# Mutating a minibinder against a Streptomyces LysR-family protein

The target is a regulatory helix-turn-helix protein of the LysR family from Streptomyces, possibly just one domain of it.

Target sequence: MLKPRHLLTLRTVVRTGSFVVAARELGYTASAISQQISALEKETGLVLFEREAHGVRATAAAHRLVDLSVPALAAMDDLDHEVHQLATGATAGCGWAVSPPPVSGSYHRRCRP

The starting binder has 80 residues: DDRLLDSFDRILEDMDSDDFDRAYRRLERFIRSAKARGVNDDDIENKLAYFEYRMYRAGRSDEEIEDLMRRLRRAVRRAQ

The predicted pose of the binder on its target:
């Protein structure tokens, strides 16, 4: 199964063109980047990077995989956000709604028990 | 840059032909030469990471790769 952490690593390496720079941004070792990218290759059967004089070059497959991963990563972000709201006890929270344009500092309160 | 890339390509060819002892010796010489020429440390480390990545692609086991990289890093430290 594809892992979100590995997809985030892939996106960072594609953007930076470097295993070393990606490692620094993500707080991993360069060896860990190599391991995560290789795991993606095993899961997908794709070749994701070629060598280059100053870094690595992403293949067309790597670019495509990053594009395909966008909705899945967005869904995981949404899930993390919802779980955080549950964990912080934001149960039955009341929100303040501000109606633009405002009328002389009047505001509406909206509560949903 | 072209000479450095050509030297690295020969290392990868050795690895693809299962000549890992020669690939290892050539990689060690490559790194020493690059350091002597003042090549950026990030470029050197990126080559090491790419070599490691290529060993995974060649089907080497995690244990073999970890042992080889550990020995390589120790040898590189002793050289400088």
């Amino acid at each position: 199964m594809l892992k979100p952490r590995h997809l985030l690593t892939l996106r960072t390496v594609v953007r930076t063109g470097s295993f070393v720079v990606a490692a620094r941004e993500l707080g991993y070792t360069a060896s860990a980047i190599s391991q995560q990218i290789s795991a993606l290759e095993k899961e997908t059967g794709l070749v994701l990077f070629e060598r280059e004089a100053h870094g690595v070059r992403a293949t067309a497959a790597a670019h495509r995989l990053v594009d395909l991963s966008v909705p899945a990563l967005a869904a995981m972000d949404d899930l993390d956000h919802e779980v955080h709201q549950l964990a912080t006890g934001a149960t039955a929270g009341c929100g303040w709604a501000v109606s633009p344009p405002p009328v002389s500092g009047s505001y509406h309160r909206r509560c949903r028990p | 840059d072209d000479r450095l890339l050509d030297s690295f390509d020969r290392i990868l060819e050795d690895m693809d032909s299962d000549d890992f002892d020669r690939a290892y010796r050539r990689l060690e010489r490559f790194i020493r030469s690059a350091k002597a020429r003042g090549v950026n440390d990030d470029d050197i480390e990126n080559k090491l990471a790419y070599f490691e990545y290529r060993m995974y692609r060649a089907g080497r086991s995690d244990e073999e790769i970890e042992d080889l990289m550990r020995r390589l890093r120790r040898a590189v430290r002793r050289a400088q």

The target's site combines a helical surface, including Phe19, Val20, Ser34, Ile37 and Glu41, with strands and a loop running from Phe49 to Val56. The binder lays helix 3 across it, with Tyr53 against the helical surface and Tyr50 against the strands, while its helix 1 reaches target Arg51 and Ala53.

All structures and binding outcomes here are computer predictions, not measurements. Each step mutates the running best and is compared with it.

## Step 1: D43G

If D43G is made, the binder is predicted to bind worse, so the starting design stays. Binder Asp43 hydrogen-bonds to target His54, whereas glycine makes no lasting contact, and several other contacts shift. Glycine's flexibility may also loosen the start of helix 3.

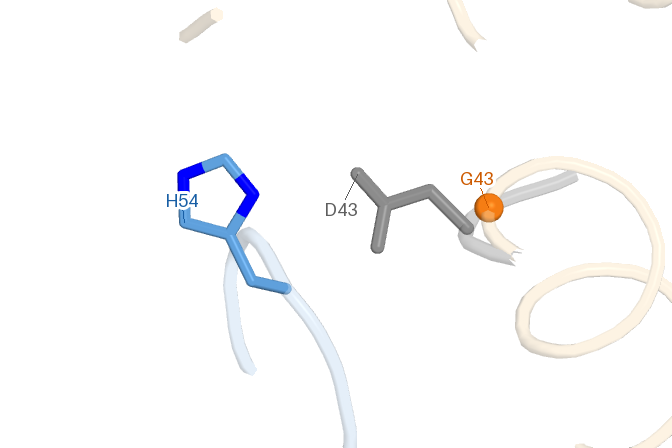
D43G beside target His54, with the old side chain in gray, the new residue in orange and the target in blue. Only one of the repeated predictions is pictured each time, with dashes for its possible hydrogen bonds; the description keeps to bonds found in a majority of the models.

## Step 2: N46E

The short version for N46E: likely better binding. Binder Asn46 hydrogen-bonds to the backbone of target Phe19 and Gly55. Glutamate bonds to target Ser18 and the backbone of Phe19 and Val20, nestling against all three and Gly55. Backbone NH groups are exposed where a helix begins, which probably suits a negative carboxylate here. This becomes the running best.

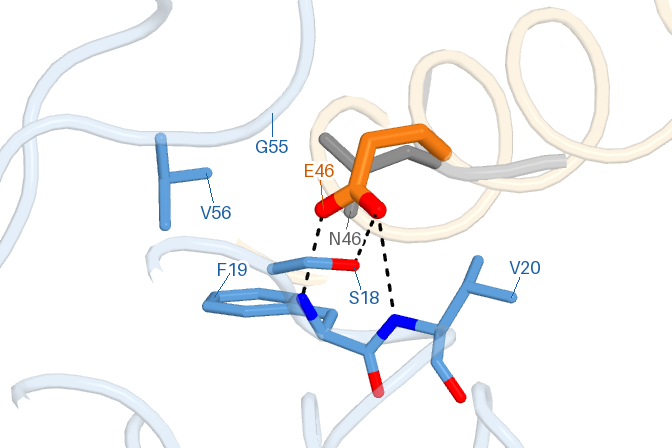
N46E with target Ser18, Phe19, Val20, Gly55 and Val56.

## Step 3: R10K

R10K in the binder leaves predicted binding as it is. Neither side chain holds a target contact from this helix 1 position, and the charge is conserved. The mutation is not kept.

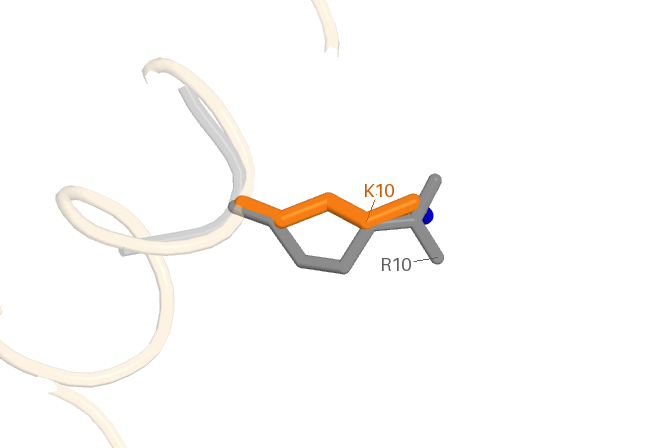
R10K, with no target residue near enough to draw.

## Step 4: A49W/Y53I

In the A49W/Y53I variant, the modelled interaction is weakened, and the pair is dropped. Isoleucine still meets target Phe19 and Ile37 but lacks the tyrosine's hydrogen bonds to Glu41 and the Phe49 backbone. Tryptophan reaches target Ala23 and Ala30, while the alanine's backbone bond to Ser34 disappears. Either mutation could be responsible.

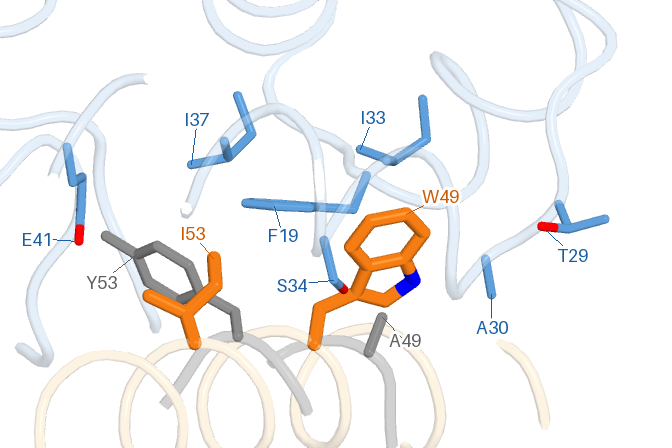
A49W/Y53I with target Phe19, Ala30, Ser34, Ile37 and Glu41.

## Step 5: D43S/E45G/Y53N

If D43S/E45G/Y53N is made, binding is expected to be far worse, so the running best stands. The original side chains touch target His54, Val20 and the surface around Phe19, respectively. The variant cannot be placed reliably, so its contacts are unknown. Losing the aromatic ring and putting glycine in a helix are both plausible costs.

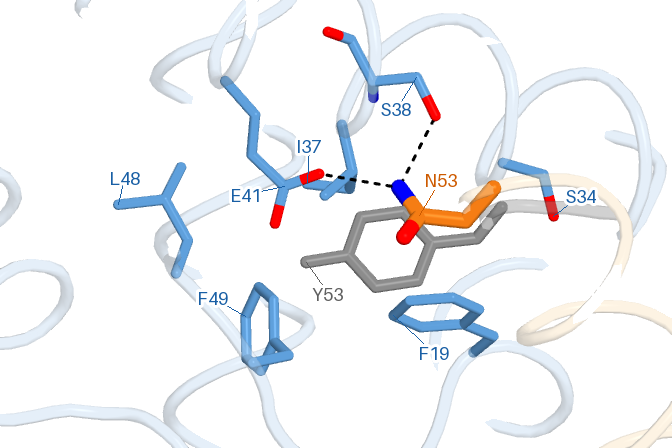
Y53N with target Phe19, Ser34, Ile37, Glu41 and Phe49.

## Step 6: E66Q

The short version for E66Q: likely no change. On binder helix 4, glutamate only grazes target Gln35, and glutamine grazes Ser31 and Gln35. The charge seems unimportant at this edge, and the glutamate stays.

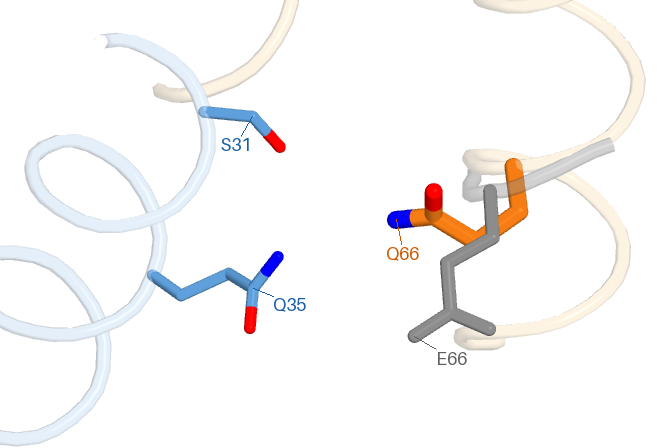
E66Q near target Ser31 and Gln35.

## Step 7: E46R/Y50W

E46R/Y50W in the binder greatly weakens predicted binding and is discarded. No dependable bound arrangement emerges. Arginine reverses the charge facing target Ser18, while tryptophan replaces a tyrosine that hydrogen-bonds to the backbone of target Arg51. This step cannot separate their effects.

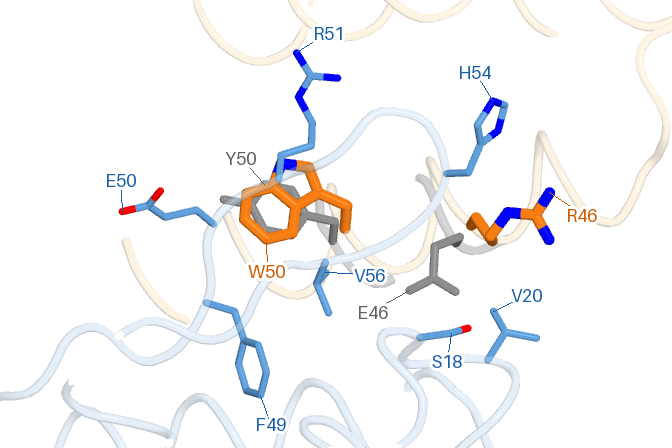
E46R/Y50W with target Ser18, Val20, Glu50, Arg51 and Val56.

## Step 8: E46I

In the E46I variant, the computed interaction is much weaker. Isoleucine touches only target Val20, and its hydrocarbon side chain cannot reproduce the glutamate's hydrogen bonds. Nonpolar contact alone appears insufficient here, so binder Glu46 remains.

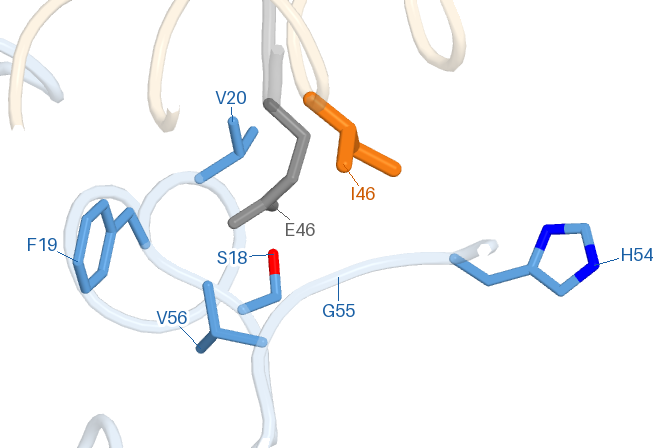
E46I with target Ser18, Phe19, Val20 and Gly55.

## Step 9: L5V/A49Y/R57M

If L5V/A49Y/R57M is made, the binder is predicted to bind far worse, and none of these is kept. Beforehand, the leucine touches target Arg51 and Ala53, the alanine sits against Phe19, and the arginine forms a salt bridge with Glu41. Afterwards, the binder's placement is uncertain. Tyrosine may be too bulky for the alanine's space, but that is conjecture.

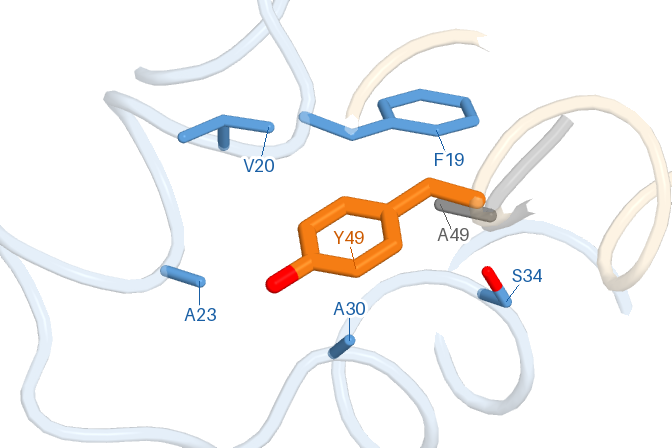
A49Y with target Phe19, Val20, Ala23, Ala30 and Ser34.

## Step 10: D43N

The short version for D43N: likely no change, and it is not adopted. Asparagine gives up the hydrogen bond to target His54 at no evident cost. Glycine's penalty in step 1 therefore probably has another source, such as backbone flexibility.

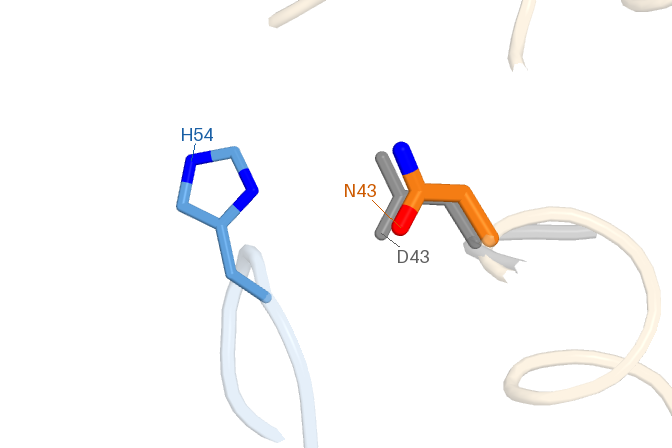
D43N beside target His54.

## Step 11: R25E/R73Y

R25E/R73Y in the binder strengthens predicted binding and becomes the running best. Position 25, on helix 2, has no persistent target contact before or after. On helix 4, the arginine skims target Ser31, and tyrosine skims Ala30 and Ser31. Binder Asp43 loses its bond to target His54. These contacts do not explain the gain, and neither mutation can be credited alone.

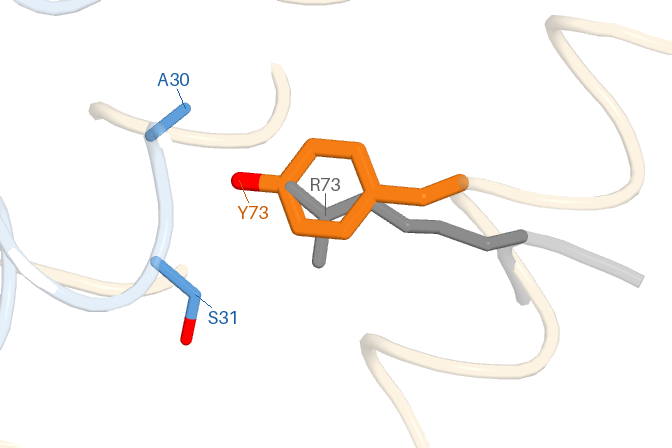
R73Y near target Ala30 and Ser31.

## Step 12: E46R

In the E46R variant, the predicted interaction is greatly weakened, so glutamate stays. The complex cannot be modelled with confidence. A long, positive side chain presumably suits the NH groups of target Phe19 and Val20 poorly. This mutation could account for step 7 by itself, leaving the effect of Y50W unknown.

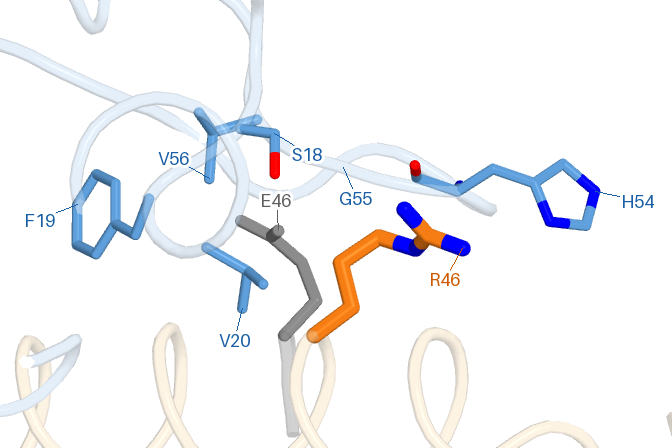
E46R with target Ser18, Phe19, Val20 and Gly55.

## Step 13: V39L

If V39L is made, the binder is expected to bind about equally well. This binder loop position does not engage the target with either side chain, although nearby binder Asp42 gains contact with target Val20. Valine is retained.

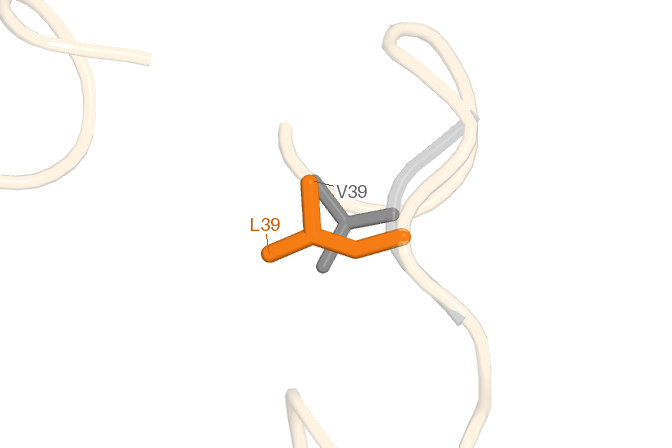
V39L, with no target residue close enough to show.

## Step 14: L5A

The short version for L5A: likely no change. Leucine rests against target Ala53, while alanine only brushes Arg51. Binder Lys47 also loses its bond to the backbone of target Glu52. These contacts seem dispensable, but the mutation is not carried forward.

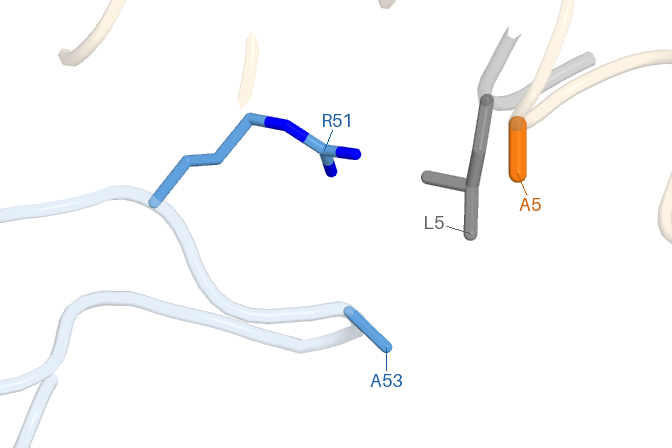
L5A near target Arg51 and Ala53.

## Step 15: L5M/E45S/Y56H

L5M/E45S/Y56H in the binder weakens modelled binding and is set aside. Methionine extends the leucine's contact with target Ala53 to Arg51 and Glu52. Serine gives up most of the glutamate's contact with target Val20 and Ala30. Histidine still touches target Ser38 but loses the tyrosine's packing and hydrogen bond with Gln35. That loss may matter, though it is not tested alone.

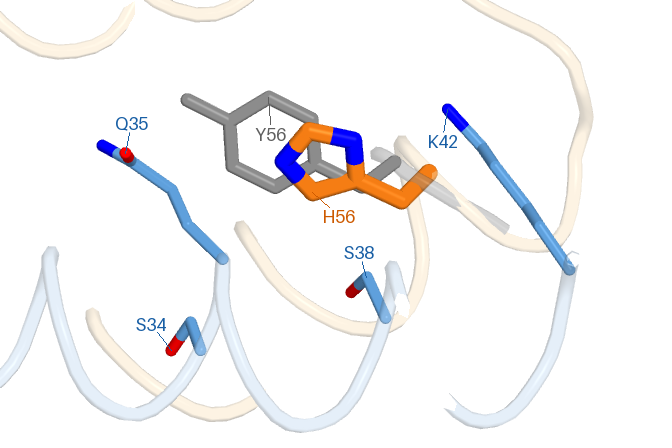
Y56H with target Ser34, Gln35, Ser38 and Lys42.

## Step 16: D2E/E45N/R57V

In the D2E/E45N/R57V variant, the predicted interaction is strengthened, giving a new running best. Binder position 2 makes no regular contact either way, and Asn45 only grazes target Val20, where glutamate lay against Val20 and Ala30.

Valine trades the arginine's salt bridge with target Glu41 and bond to the Phe49 backbone for packing against Ser38 and Glu41. The backbone of binder Tyr56 gains a hydrogen bond to target Lys42. A compact side chain may let this end of helix 3 settle better, but the gain belongs to the mutations as a group.

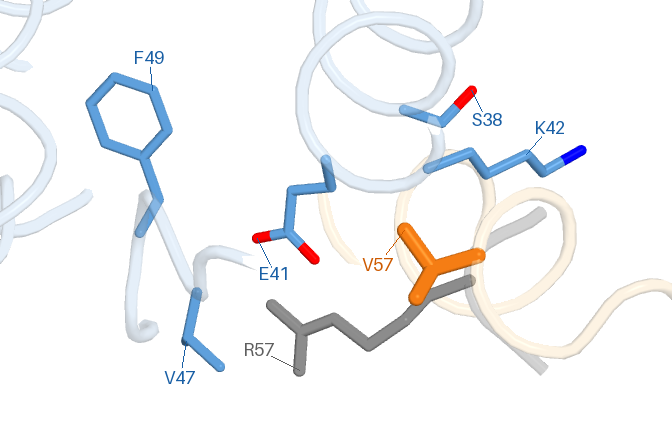
R57V with target Ser38, Glu41, Lys42, Val47 and Phe49.

## Step 17: D9S/E46S

If D9S/E46S is made, binding is predicted to be far worse, and the pair is rejected. Binder Ser9 still touches target Arg51 but cannot form the aspartate's salt bridge. Binder Ser46 scarcely reaches target Ser18 and Val20, apparently too short to replace the glutamate's hydrogen bonds. Earlier steps point to position 46, though both losses may contribute.

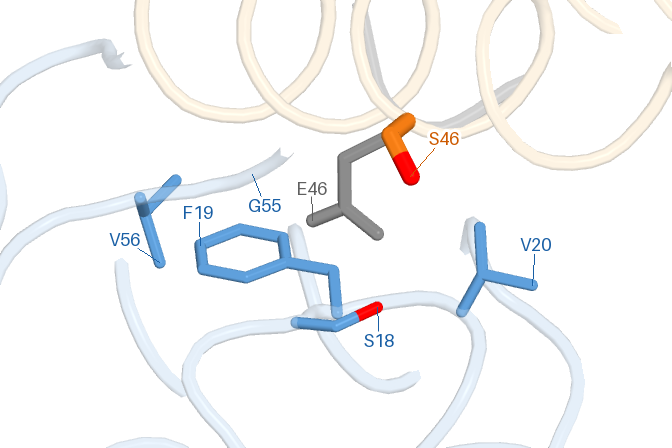
E46S with target Ser18, Phe19, Val20 and Gly55.

## The resulting design

The best design carries D2E/R25E/E45N/N46E/R57V/R73Y. It is predicted to bind far better than the start, and its interface is modelled with confidence.

Final sequence: DERLLDSFDRILEDMDSDDFDRAYERLERFIRSAKARGVNDDDINEKLAYFEYRMYVAGRSDEEIEDLMRRLYRAVRRAQ

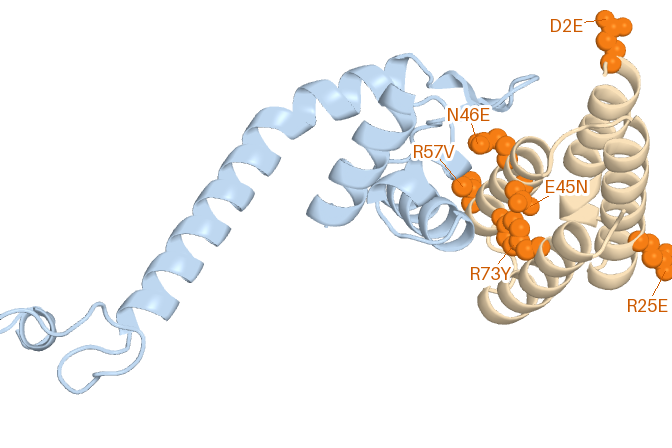
The final complex, with the target pale blue, the binder pale orange and side chains that differ from the start as orange spheres.

## What this target wants from a binder

The predictions most clearly favor glutamate at binder position 46, hydrogen-bonding to target Ser18 and the backbone of Phe19 and Val20. Asparagine does less well there, and isoleucine and arginine do far worse.

Elsewhere on helix 3, the favored design keeps a small alanine at 49 and tyrosines at 50, 53 and 56, which combine packing with hydrogen bonds. It accommodates valine at 57, and its Asp9 on helix 1 pairs with target Arg51. These preferences are less certain, because those positions change only in combinations.

The predictions argue against glycine at binder position 43 and, more tentatively, against bulky rings at 49 or replacing the interface tyrosines. The single mutations tried at binder positions 5, 10, 39 and 66 make little difference.